Antibody variants against the ribosomal processing protease Prp

A phenylalanine on a strand of the target offered the starting antibody both its ring and its backbone, with a helix on one side and a run of charged and aromatic residues on the other. The target was Prp, the ribosomal processing cysteine protease of Bacillota, and the binder was an antibody Fv. Every structure and every effect on binding described here was predicted by computation, not measured.

Target sequence: MVKVKVERSHKEIVTIKIFDHAGYADAGQDLVCAGVSSISVGMMNALDLLVPETCIFQLKEAYVEIKTKQSNEKTLLLLEGMLVQLKTLQESYSSYITINDQEV

Starting design: VH: QVQLQQSGPRLVRPSQTLSLTCAISGDSVTSSKVAWNWIRQSPSRGLEWLGYTFYYESWYNDYAVSVKSRITVNPDTSRNQFTLQLNSVTPEDTALYYCARSNEYNYFDYWGQGTLVTVSS VL: QSALTQPASVSGSPGQSITISCTGTSSALVFPSAVSWYQQHPDKAPKVLLYYVSDRASGVSSRFSGSKSGNTASLTISGLQAEDQADYHCSSLAFTDSYVFGGGTKLTVL

Structure prediction before any mutation:
Amino acid sequence: MVKVKVERSHKEIVTIKIFDHAGYADAGQDLVCAGVSSISVGMMNALDLLVPETCIFQLKEAYVEIKTKQSNEKTLLLLEGMLVQLKTLQESYSSYITINDQEV
Amino acid sequence: QVQLQQSGPRLVRPSQTLSLTCAISGDSVTSSKVAWNWIRQSPSRGLEWLGYTFYYESWYNDYAVSVKSRITVNPDTSRNQFTLQLNSVTPEDTALYYCARSNEYNYFDYWGQGTLVTVSS
Amino acid sequence: QSALTQPASVSGSPGQSITISCTGTSSALVFPSAVSWYQQHPDKAPKVLLYYVSDRASGVSSRFSGSKSGNTASLTISGLQAEDQADYHCSSLAFTDSYVFGGGTKLTVL
């Protein structure tokens, strides 16, 4: 199951973590993992190109983390957009994606 | 202070398995958000990342495409170390081998001392 | 062939500034700003200088600075000193391998 953990400070996103495997299908044929990867890698690139130097990214096997370094309105809007995309995917694959969104 | 100490044989015959060990002090092999890597260096190929082991609630590995069929990187939590096994070596595997920690900023902040491994008859 | 291309060598005189480039293919790298730079003296392990293009690692002199334009990252060494003579490597994240290195650049201080 893909686990999405959103951490907020004063209602603003400060961290998005995405980890584990969906278990929907075998590696290379897992549509849920492919969908999550498209959203996460695509958003990391969007943040890097459109609002450079505002986030720190970590990418490992089965682990993605996006953490704000120097937050602004555009960066926060993109991160909220990423969360909307993940929730949209979750509605189609609710047994394979969990989203925990909390104030920290 | 984090230190990485390498050990293992310096001569390996073709077709055998190259095995190296990296002992960790000042950190844990299970530390979150860091990965434990093997990197080699040769005059013809420069620095070449080989693979890592990474712990976050579970163990994960990734390996370079060039060696993926022959490589295993394993943690050893009881001894606080990690190992490289590279099977079916050829003279092209002759290189200076390093272990290194990578961090949440995706760079290698601590390196072992290096082990020159020669693959020869 | 590496996904990151560096010049094989560069040279400069003491007190001058020099720049070393690191160019990636747009299709090979996960994101362009994940570039780090390492200094390697003979018979020693590499030592990190910069990460995320321009952030200096702890204890690294401000003579080392980084920038990026498109798919090319640059390391600039100002006020060149004899001890800067070393090999310099760039690294980043790629789609096929978690980490990739450039071919390395030998800096000679004349």
């Amino acid at each position: 199951m893909v686990k999405v953990k959103v951490e907020r400070s004063h209602k603003e996103i400060v961290t998005i973590k995405i980890f584990d495997h969906a278990g929907y299908a075998d590696a290379g044929q897992d549509l849920v993992c492919a969908g999550v990867s498209s959203i996460s890698v695509g958003m990391m690139n969007a943040l890097d190109l459109l609002v450079p130097e505002t986030c720190i990214f970590q990418l490992k096997e089965a682990y993605v983390e996006i953490k704000t370094k120097q937050s602004n309105e555009k960066t926060l809007l993109l991160l909220e957009g990423m969360l909307v995309q993940l929730k949209t995917l979750q509605e189609s694959y609710s047994s394979y994606i969990t989203i925990n969104d909390q104030e920290v | 202070q984090v230190q990485l100490q390498q050990s293992g044989p310096r001569l390996v015959r073709p077709s055998q398995t190259l095995s190296l060990t990296c002992a960790i002090s000042g950190d844990s092999v299970t530390s979150s958000k860091v990965a434990w890597n093997w990197i080699r260096q040769s005059p013809s190929r420069g620095l070449e990342w080989l693979g890592y082991t990474f712990y976050y609630e579970s163990w994960y590995n990734d390996y370079a495409v060039s060696v993926k069929s022959r490589i295993t990187v394993n943690p050893d939590t009881s001894r606080n170390q990690f190992t490289l096994q590279l099977n079916s070596v050829t003279p092209e595997d002759t290189a200076l081998y390093y272990c290194a920690r990578s961090n949440e900023y995706n760079y290698f902040d601590y390196w072992g001392q290096g082990t020159l491994v020669t693959v020869s008859s | 062939q590496s996904a990151l291309t560096q010049p094989a060598s560069v040279s400069g005189s003491p007190g001058q500034s020099i720049t070393i480039s690191c160019t990636g293919t747009s299709s090979a790298l996960v994101f362009p700003s994940a570039v780090s730079w390492y200094q390697q003296h003979p018979d020693k392990a590499p030592k990190v200088l910069l990460y995320y293009v321009s952030d200096r690692a702890s204890g690294v002199s401000s003579r080392f600075s980084g920038s990026k334009s498109g798919n090319t990252a640059s390391l600039t060494i100002s006020g060149l000193q004899a001890e800067d003579q070393a090999d310099y490597h760039c690294s980043s994240l790629a789609f096929t391998d978690s980490y990739v290195f450039g071919g390395g650049t030998k800096l000679t201080v004349l």

Numbering runs sequentially along each chain. Antibody residues carry the label VH or VL, and unlabelled residues belong to Prp. Each mutant was made from the current lead, initially the starting design, and compared with it.

VH N106L, in CDR-H3, ranked far lower than the starting design. The asparagine had made a hydrogen bond to the backbone of Phe57, the phenylalanine on the strand. Leucine is similar in size but has no polar group to make that bond. This was a plausible cause, although the mutant could not be placed reliably on the target.

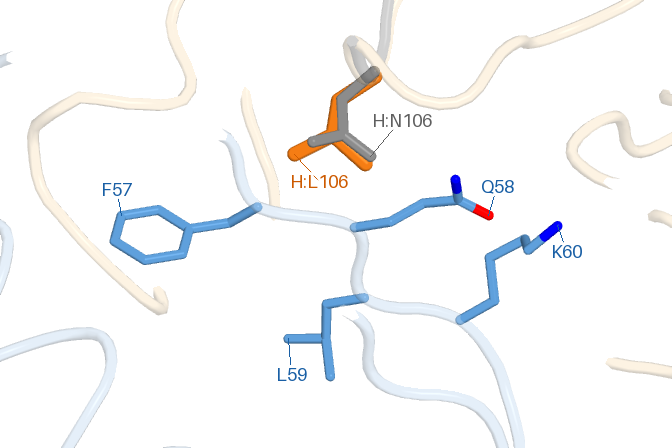
VH N106L beside Prp Phe57, Gln58, Leu59 and Lys60, with the old side chain gray, the new one orange and the target's residues blue. The close-ups each come from a single predicted structure, whose polar contacts are dashed; only those that persist from model to model count as bonds in the text.

With VH Y105N, one position earlier, computed binding went down. The tyrosine ring had rested against Ile56, whereas the smaller, polar asparagine found no lasting partner. The backbone hydrogen bond from VH Lys33 to Gln58 also disappeared. Ile56 appeared to need a broad nonpolar face over it.

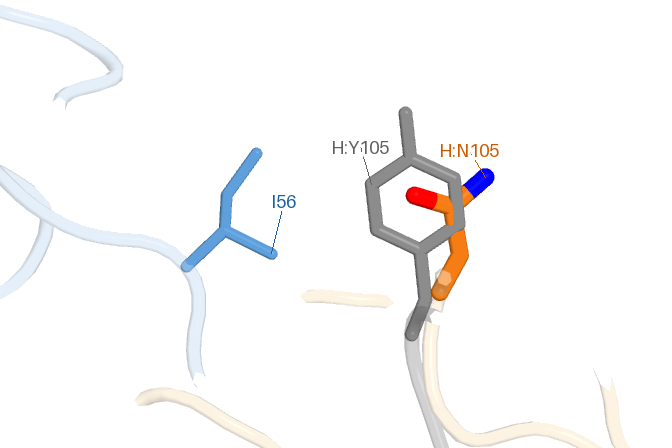
VH Y105N next to Prp Ile56.

VH Y60R, in CDR-H2, raised predicted affinity and became the current lead. The tyrosine had lain against His21, Glu61 and Ala62. Arginine instead formed a salt bridge with Asp20 and a hydrogen bond to the backbone of Ala62. A long, positive side chain probably suited these acidic loops better than a ring did.

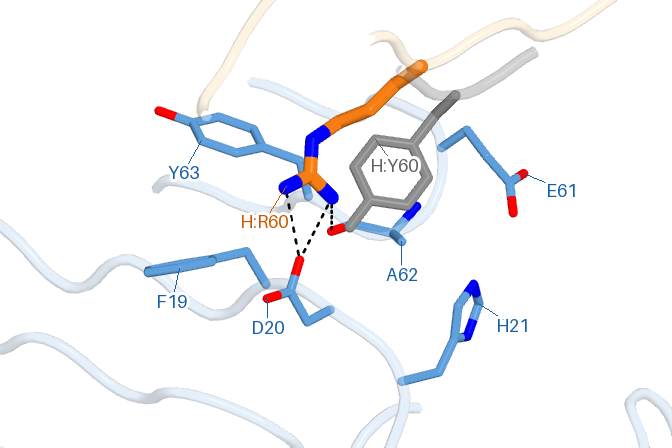
VH Y60R among Prp Asp20, His21, Glu61 and Ala62.

The CDR-L1 pair VL F31L + P32M ranked about the same and was not kept. Leucine preserved the phenylalanine's contacts with Met44, Asp48 and Phe57. The proline had only grazed Asp48, while methionine, which has the backbone NH that proline lacks, made a backbone hydrogen bond to it. Either both mutations mattered little or their effects cancelled.

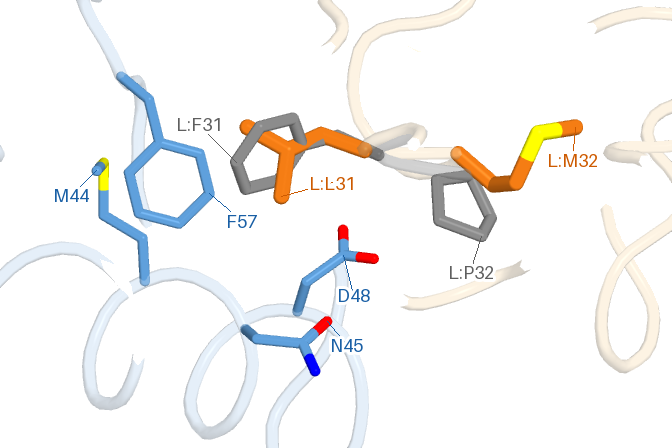
VL F31L + P32M with Prp Met44, Asn45, Asp48 and Phe57.

VL L29M left computed binding essentially unchanged, and the lead stood. Neither side chain at this CDR-L1 position touched the target consistently. Nearby, VL Phe31 gained contact with Asn45 while VL Phe95 lost contact with Val41.

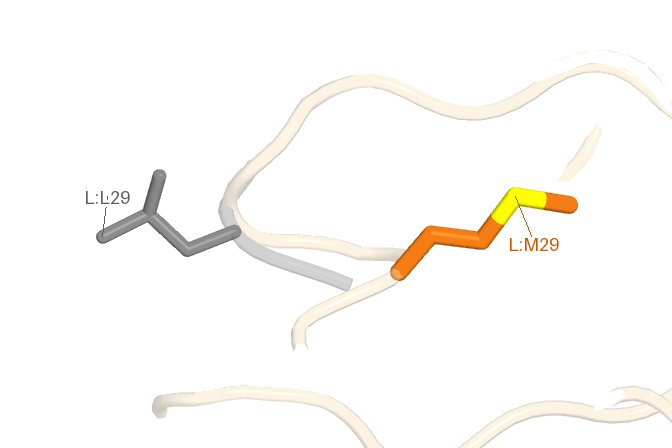
VL L29M, with the old binder laid onto the new pose and no target residue near enough to draw.

Predicted affinity fell sharply with VH E57R + VH E104P + VL F31Y + VL Y99H. At VH 57, arginine turned a repulsion from Asp20 into a salt bridge but brought its positive charge close to Lys3. Proline at VH 104 gave up the salt bridge to Lys67 and the backbone hydrogen bond to Gln58. VL Tyr31 stayed on the helix but lost Phe57, and VL His99 did not keep the tyrosine's hydrogen bond to Lys60. The lost polar bonds were likely contributors, but no single mutation could be blamed.

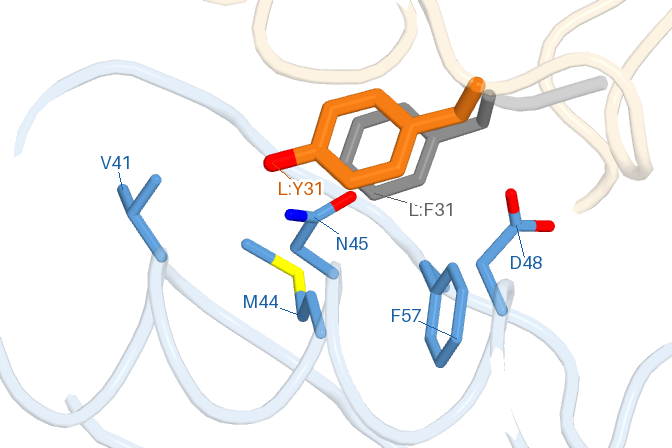
VL F31Y with Prp Val41, Met44, Asn45, Asp48 and Phe57.

VH N106F + VL D55R ranked far below the lead, and the model gave no trustworthy arrangement of the complex. The mutant removed the amide that had bonded to the Phe57 backbone, and in CDR-L2 it put a positive charge where aspartate had paired with Lys69. Either could have hurt, and the first echoed VH N106L.

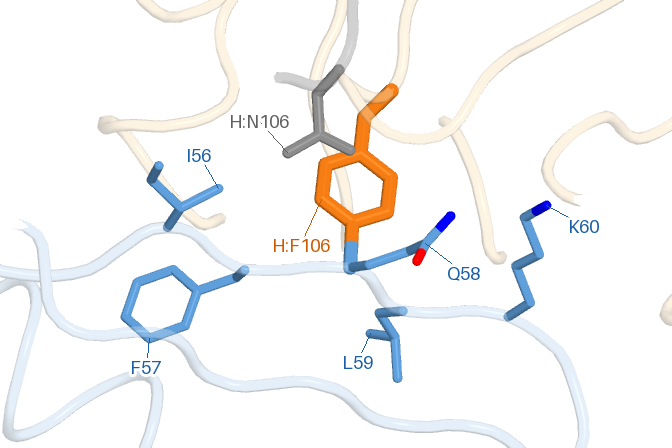
VH N106F alongside Prp residues Ile56 to Lys60.

Computed binding went up with VH A35S + VH Y105W + VL P32M + VL F95I, which became the current lead. Serine at VH 35, like alanine, only brushed Lys60. The tryptophan kept Ile56 covered and also reached Lys69, and VL Met32 again bonded through its backbone to Asp48. In CDR-L3, isoleucine held on to Val41 but let go of Leu59. VL Ser33 and VL Tyr52 also gained hydrogen bonds to the backbone of Glu53. A closer fit of VL may have explained the gain, though the mutations were not separated.

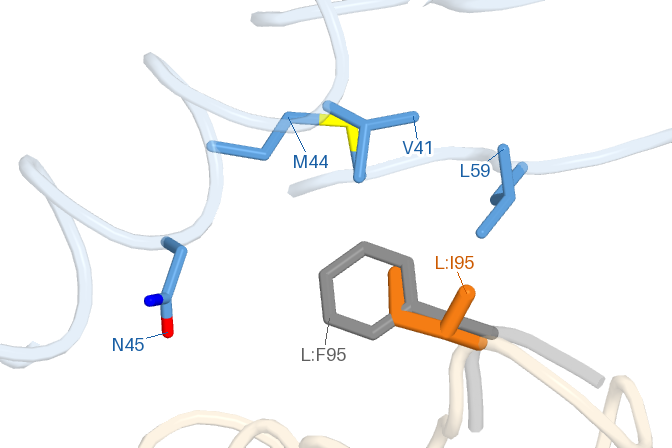
VL F95I near Prp Val41, Met44, Asn45 and Leu59.

VH W105Y + Y107A ranked higher still and took over as the lead. The restored tyrosine stayed against Ile56 without reaching Lys69, so the tryptophan's extra contact seemed dispensable. VH 107 had no stable contact with Prp as either tyrosine or alanine. The contacts did not explain the improvement; an effect on the shape of CDR-H3 was one possibility.

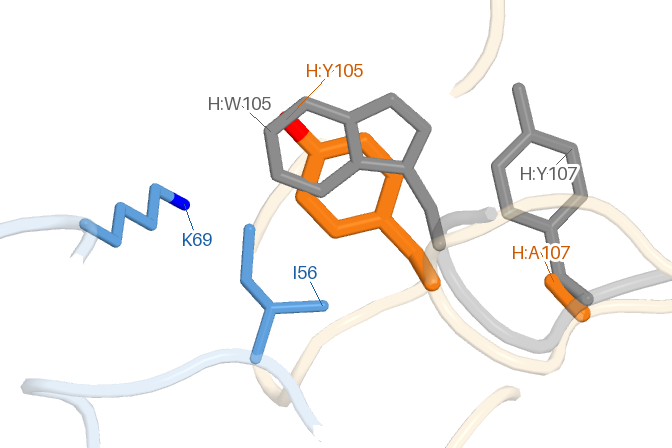
VH W105Y + Y107A with Prp Ile56 and Lys69.

VL L93F, in CDR-L3, lowered predicted affinity. Leucine had fitted against Phe57 and Leu59, whereas phenylalanine touched Met44 and Leu59. At the same time VL Phe31 lost Met44 and Asn45, and VL Ser27 lost Leu49. The larger ring seemed to crowd CDR-L1 away from the helix, a cost that new contacts elsewhere did not repay.

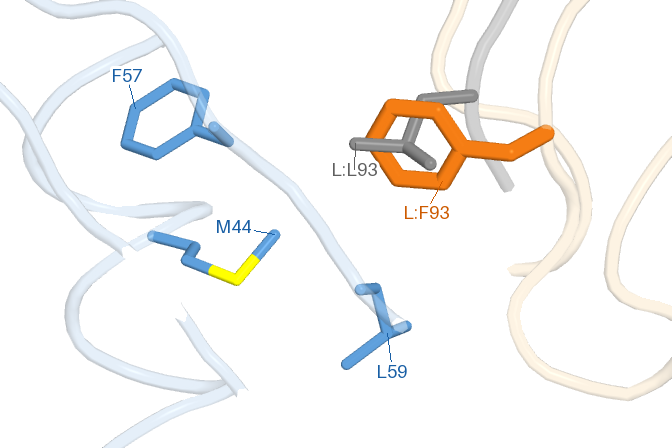
VL L93F beside Prp Met44, Phe57 and Leu59.

For VH Y105F + VH N106L + VL F31R + VL D55G, computed binding went down steeply. VH Phe105 still covered Ile56, and VL Arg31 made a hydrogen bond to Asn45 and a salt bridge with Asp48. However, VH Leu106 merely leaned on Gln58 in place of bonding to the Phe57 backbone, the glycine gave up the salt bridge to Lys69, and VL Met32 lost its bond to Asp48. Since VH N106L had been very damaging alone, it could have accounted for much of this drop.

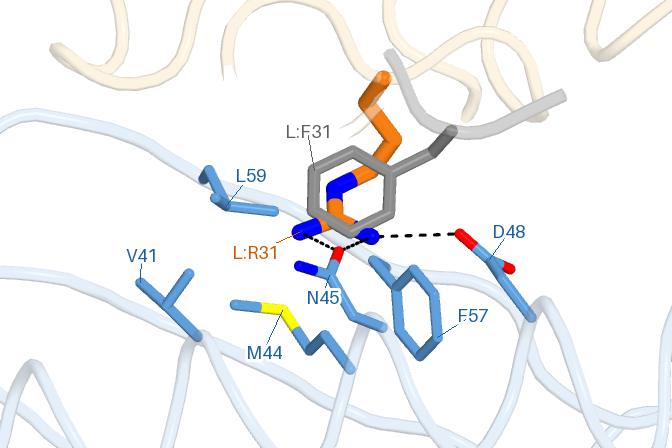
VL F31R surrounded by Prp Met44, Asn45, Asp48 and Phe57.

VL F31L + M32P produced a large fall in predicted affinity. Leucine retained Met44, Asp48 and Phe57 but not Asn45. Proline removed the backbone hydrogen bond to Asp48, and neighbouring VL Ser33 came away from Glu53. The same leucine had been tolerated earlier alongside methionine, which suggested that the proline mattered, although that comparison involved a different lead.

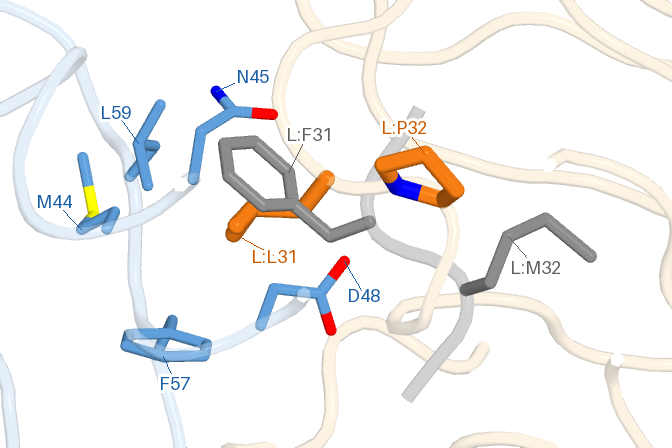
VL F31L + M32P with Prp Met44, Asn45, Asp48, Phe57 and Leu59.

VH E57D, in CDR-H2, made no appreciable difference to the ranking and was not carried forward. Glutamate had formed a salt bridge with Lys5 while sitting near the like charge of Asp20. The shorter aspartate did neither and only skimmed Phe19, so losing an attraction may have been balanced by losing a repulsion.

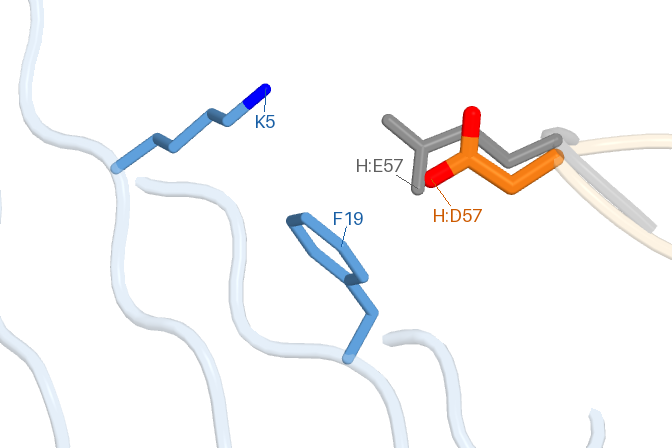
VH E57D near Prp Lys5 and Phe19.

Predicted affinity held steady with VL S27A, and the lead was unchanged. This CDR-L1 serine had rested on Leu49, while alanine made only glancing contact with Leu49 and Asn45. VH Asn106 picked up a hydrogen bond to Gln58. The Leu49 contact appeared to be worth little.

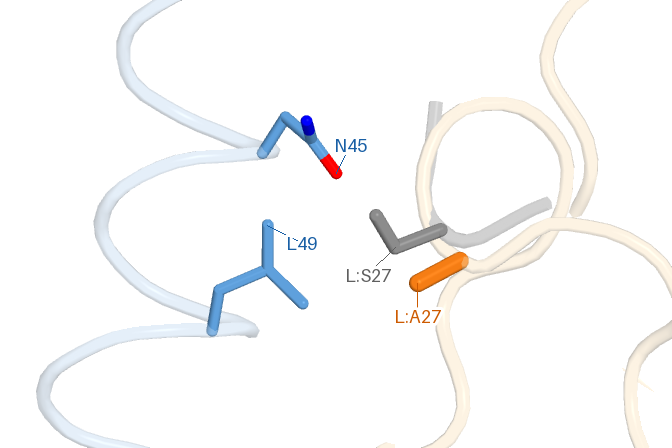
VL S27A beside Prp Asn45 and Leu49.

VL A28D + D97E ranked level with the lead and was set aside. The alanine had scarcely reached Asn45, and its replacement had no regular partner. Neither acid at VL 97, in CDR-L3, engaged Prp. Both positions seemed to lie outside the working interface.

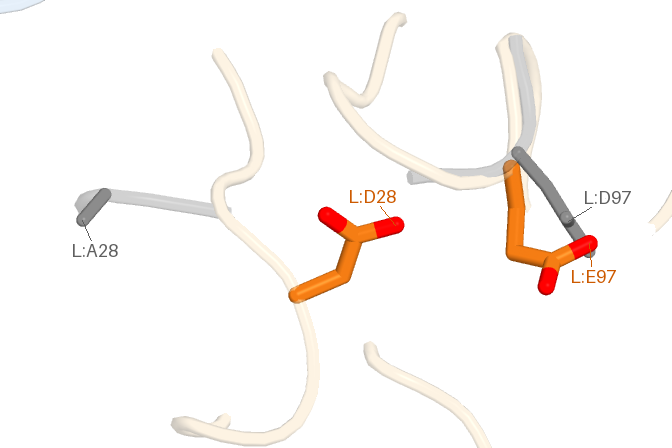
VL A28D + D97E, with the old binder overlaid on the new pose and no target residue close enough to show.

VH R60Y + VL F31L sent computed binding far down. The tyrosine touched Ala62 but replaced neither the arginine's salt bridge to Asp20 nor its hydrogen bond to the Ala62 backbone, and the leucine again lost Asn45. The result agreed with the earlier gain from VH Arg60, though the leucine may have shared in the loss.

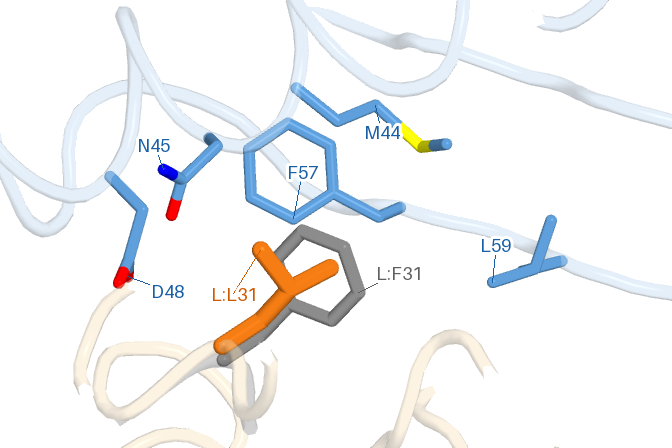
VL F31L facing Prp Met44, Asn45, Asp48, Phe57 and Leu59.

The mutant VH A107Y + VL A28D ranked lower. Neither new residue held a contact with Prp, and the shifts nearby, VL Leu29 gaining Asn45 and VL Ser27 losing Leu49, had also occurred in the neutral VL A28D + D97E mutant. That pointed to the tyrosine at VH 107 as the likelier cause, for reasons the contacts did not reveal.

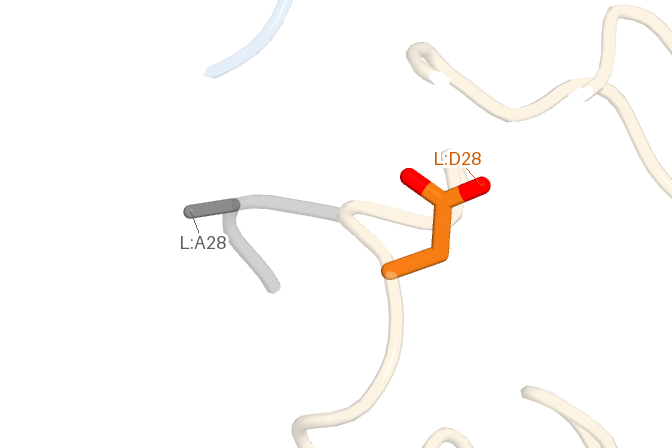
VL A28D, with the old binder superimposed on the new pose and no target residue within drawing range.

With VL S33R + S54G, predicted affinity fell a long way. VL Ser33 had hydrogen-bonded to Asp48 through both backbone and side chain, and also to the backbone of Glu53. Arginine replaced these bonds with salt bridges to the same acids, while VL Met32 lost its bond to Asp48 and VL Phe31 lost Asn45. VL 54, in CDR-L2, had no persistent contact before or after. The bulky arginine probably disrupted a close fit that charge pairing could not make up for, although an indirect effect of the glycine was not excluded.

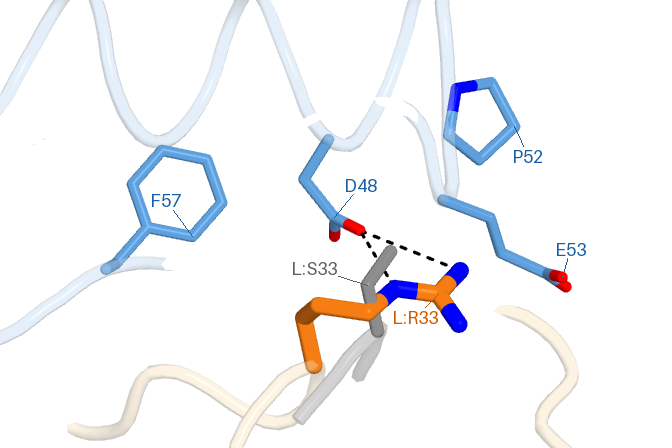
VL S33R among Prp Asp48, Pro52, Glu53 and Phe57.

The best design overall was the lead that emerged from VH W105Y + Y107A. It differed from the start by VH A35S + Y60R + Y107A and VL P32M + F95I. It ranked far higher than the starting design, and its interface was predicted with confidence.

Final design: VH: QVQLQQSGPRLVRPSQTLSLTCAISGDSVTSSKVSWNWIRQSPSRGLEWLGYTFYYESWRNDYAVSVKSRITVNPDTSRNQFTLQLNSVTPEDTALYYCARSNEYNAFDYWGQGTLVTVSS VL: QSALTQPASVSGSPGQSITISCTGTSSALVFMSAVSWYQQHPDKAPKVLLYYVSDRASGVSSRFSGSKSGNTASLTISGLQAEDQADYHCSSLAITDSYVFGGGTKLTVL

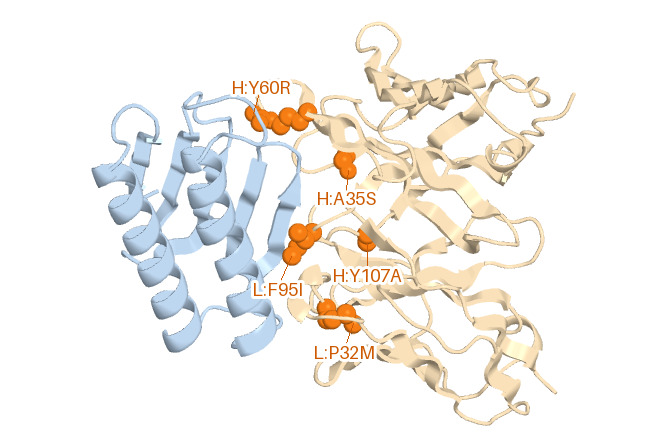
The whole final complex, with Prp pale blue, the antibody pale orange and the side chains that differ from the start as orange spheres.

Taken together, the predictions favored a binder that met the strand around Phe57 with both polar and nonpolar groups: asparagine at VH 106 to bond to its backbone, an aromatic ring at VH 105 over Ile56, and leucine at VL 93 against Phe57 and Leu59. At the acidic loops they favored arginine at VH 60, reaching Asp20 and Ala62, the only gain traced to a single mutation.

On the helix, the favored arrangement was phenylalanine at VL 31, a residue with a free backbone NH at VL 32 and a small hydrogen-bonding serine at VL 33, all gathered around Asp48. That evidence came from combined mutations, as did the case for alanine at VH 107 and for keeping VH Glu104, VL Asp55 and VL Tyr99 opposite Lys67, Lys69 and Lys60, respectively. The substitutions tried at VH 57 and at VL 27, 28, 29 and 97 appeared to matter little.

The predictions disfavored hydrophobic replacements at VH 106, a small polar residue at VH 105 and a larger ring at VL 93. Less certainly, they argued against proline at VH 104 or VL 32, where the backbone bonded to Prp, and against arginine at VL 31 or VL 33, where new salt bridges to Asp48 came with the loss of existing hydrogen bonds.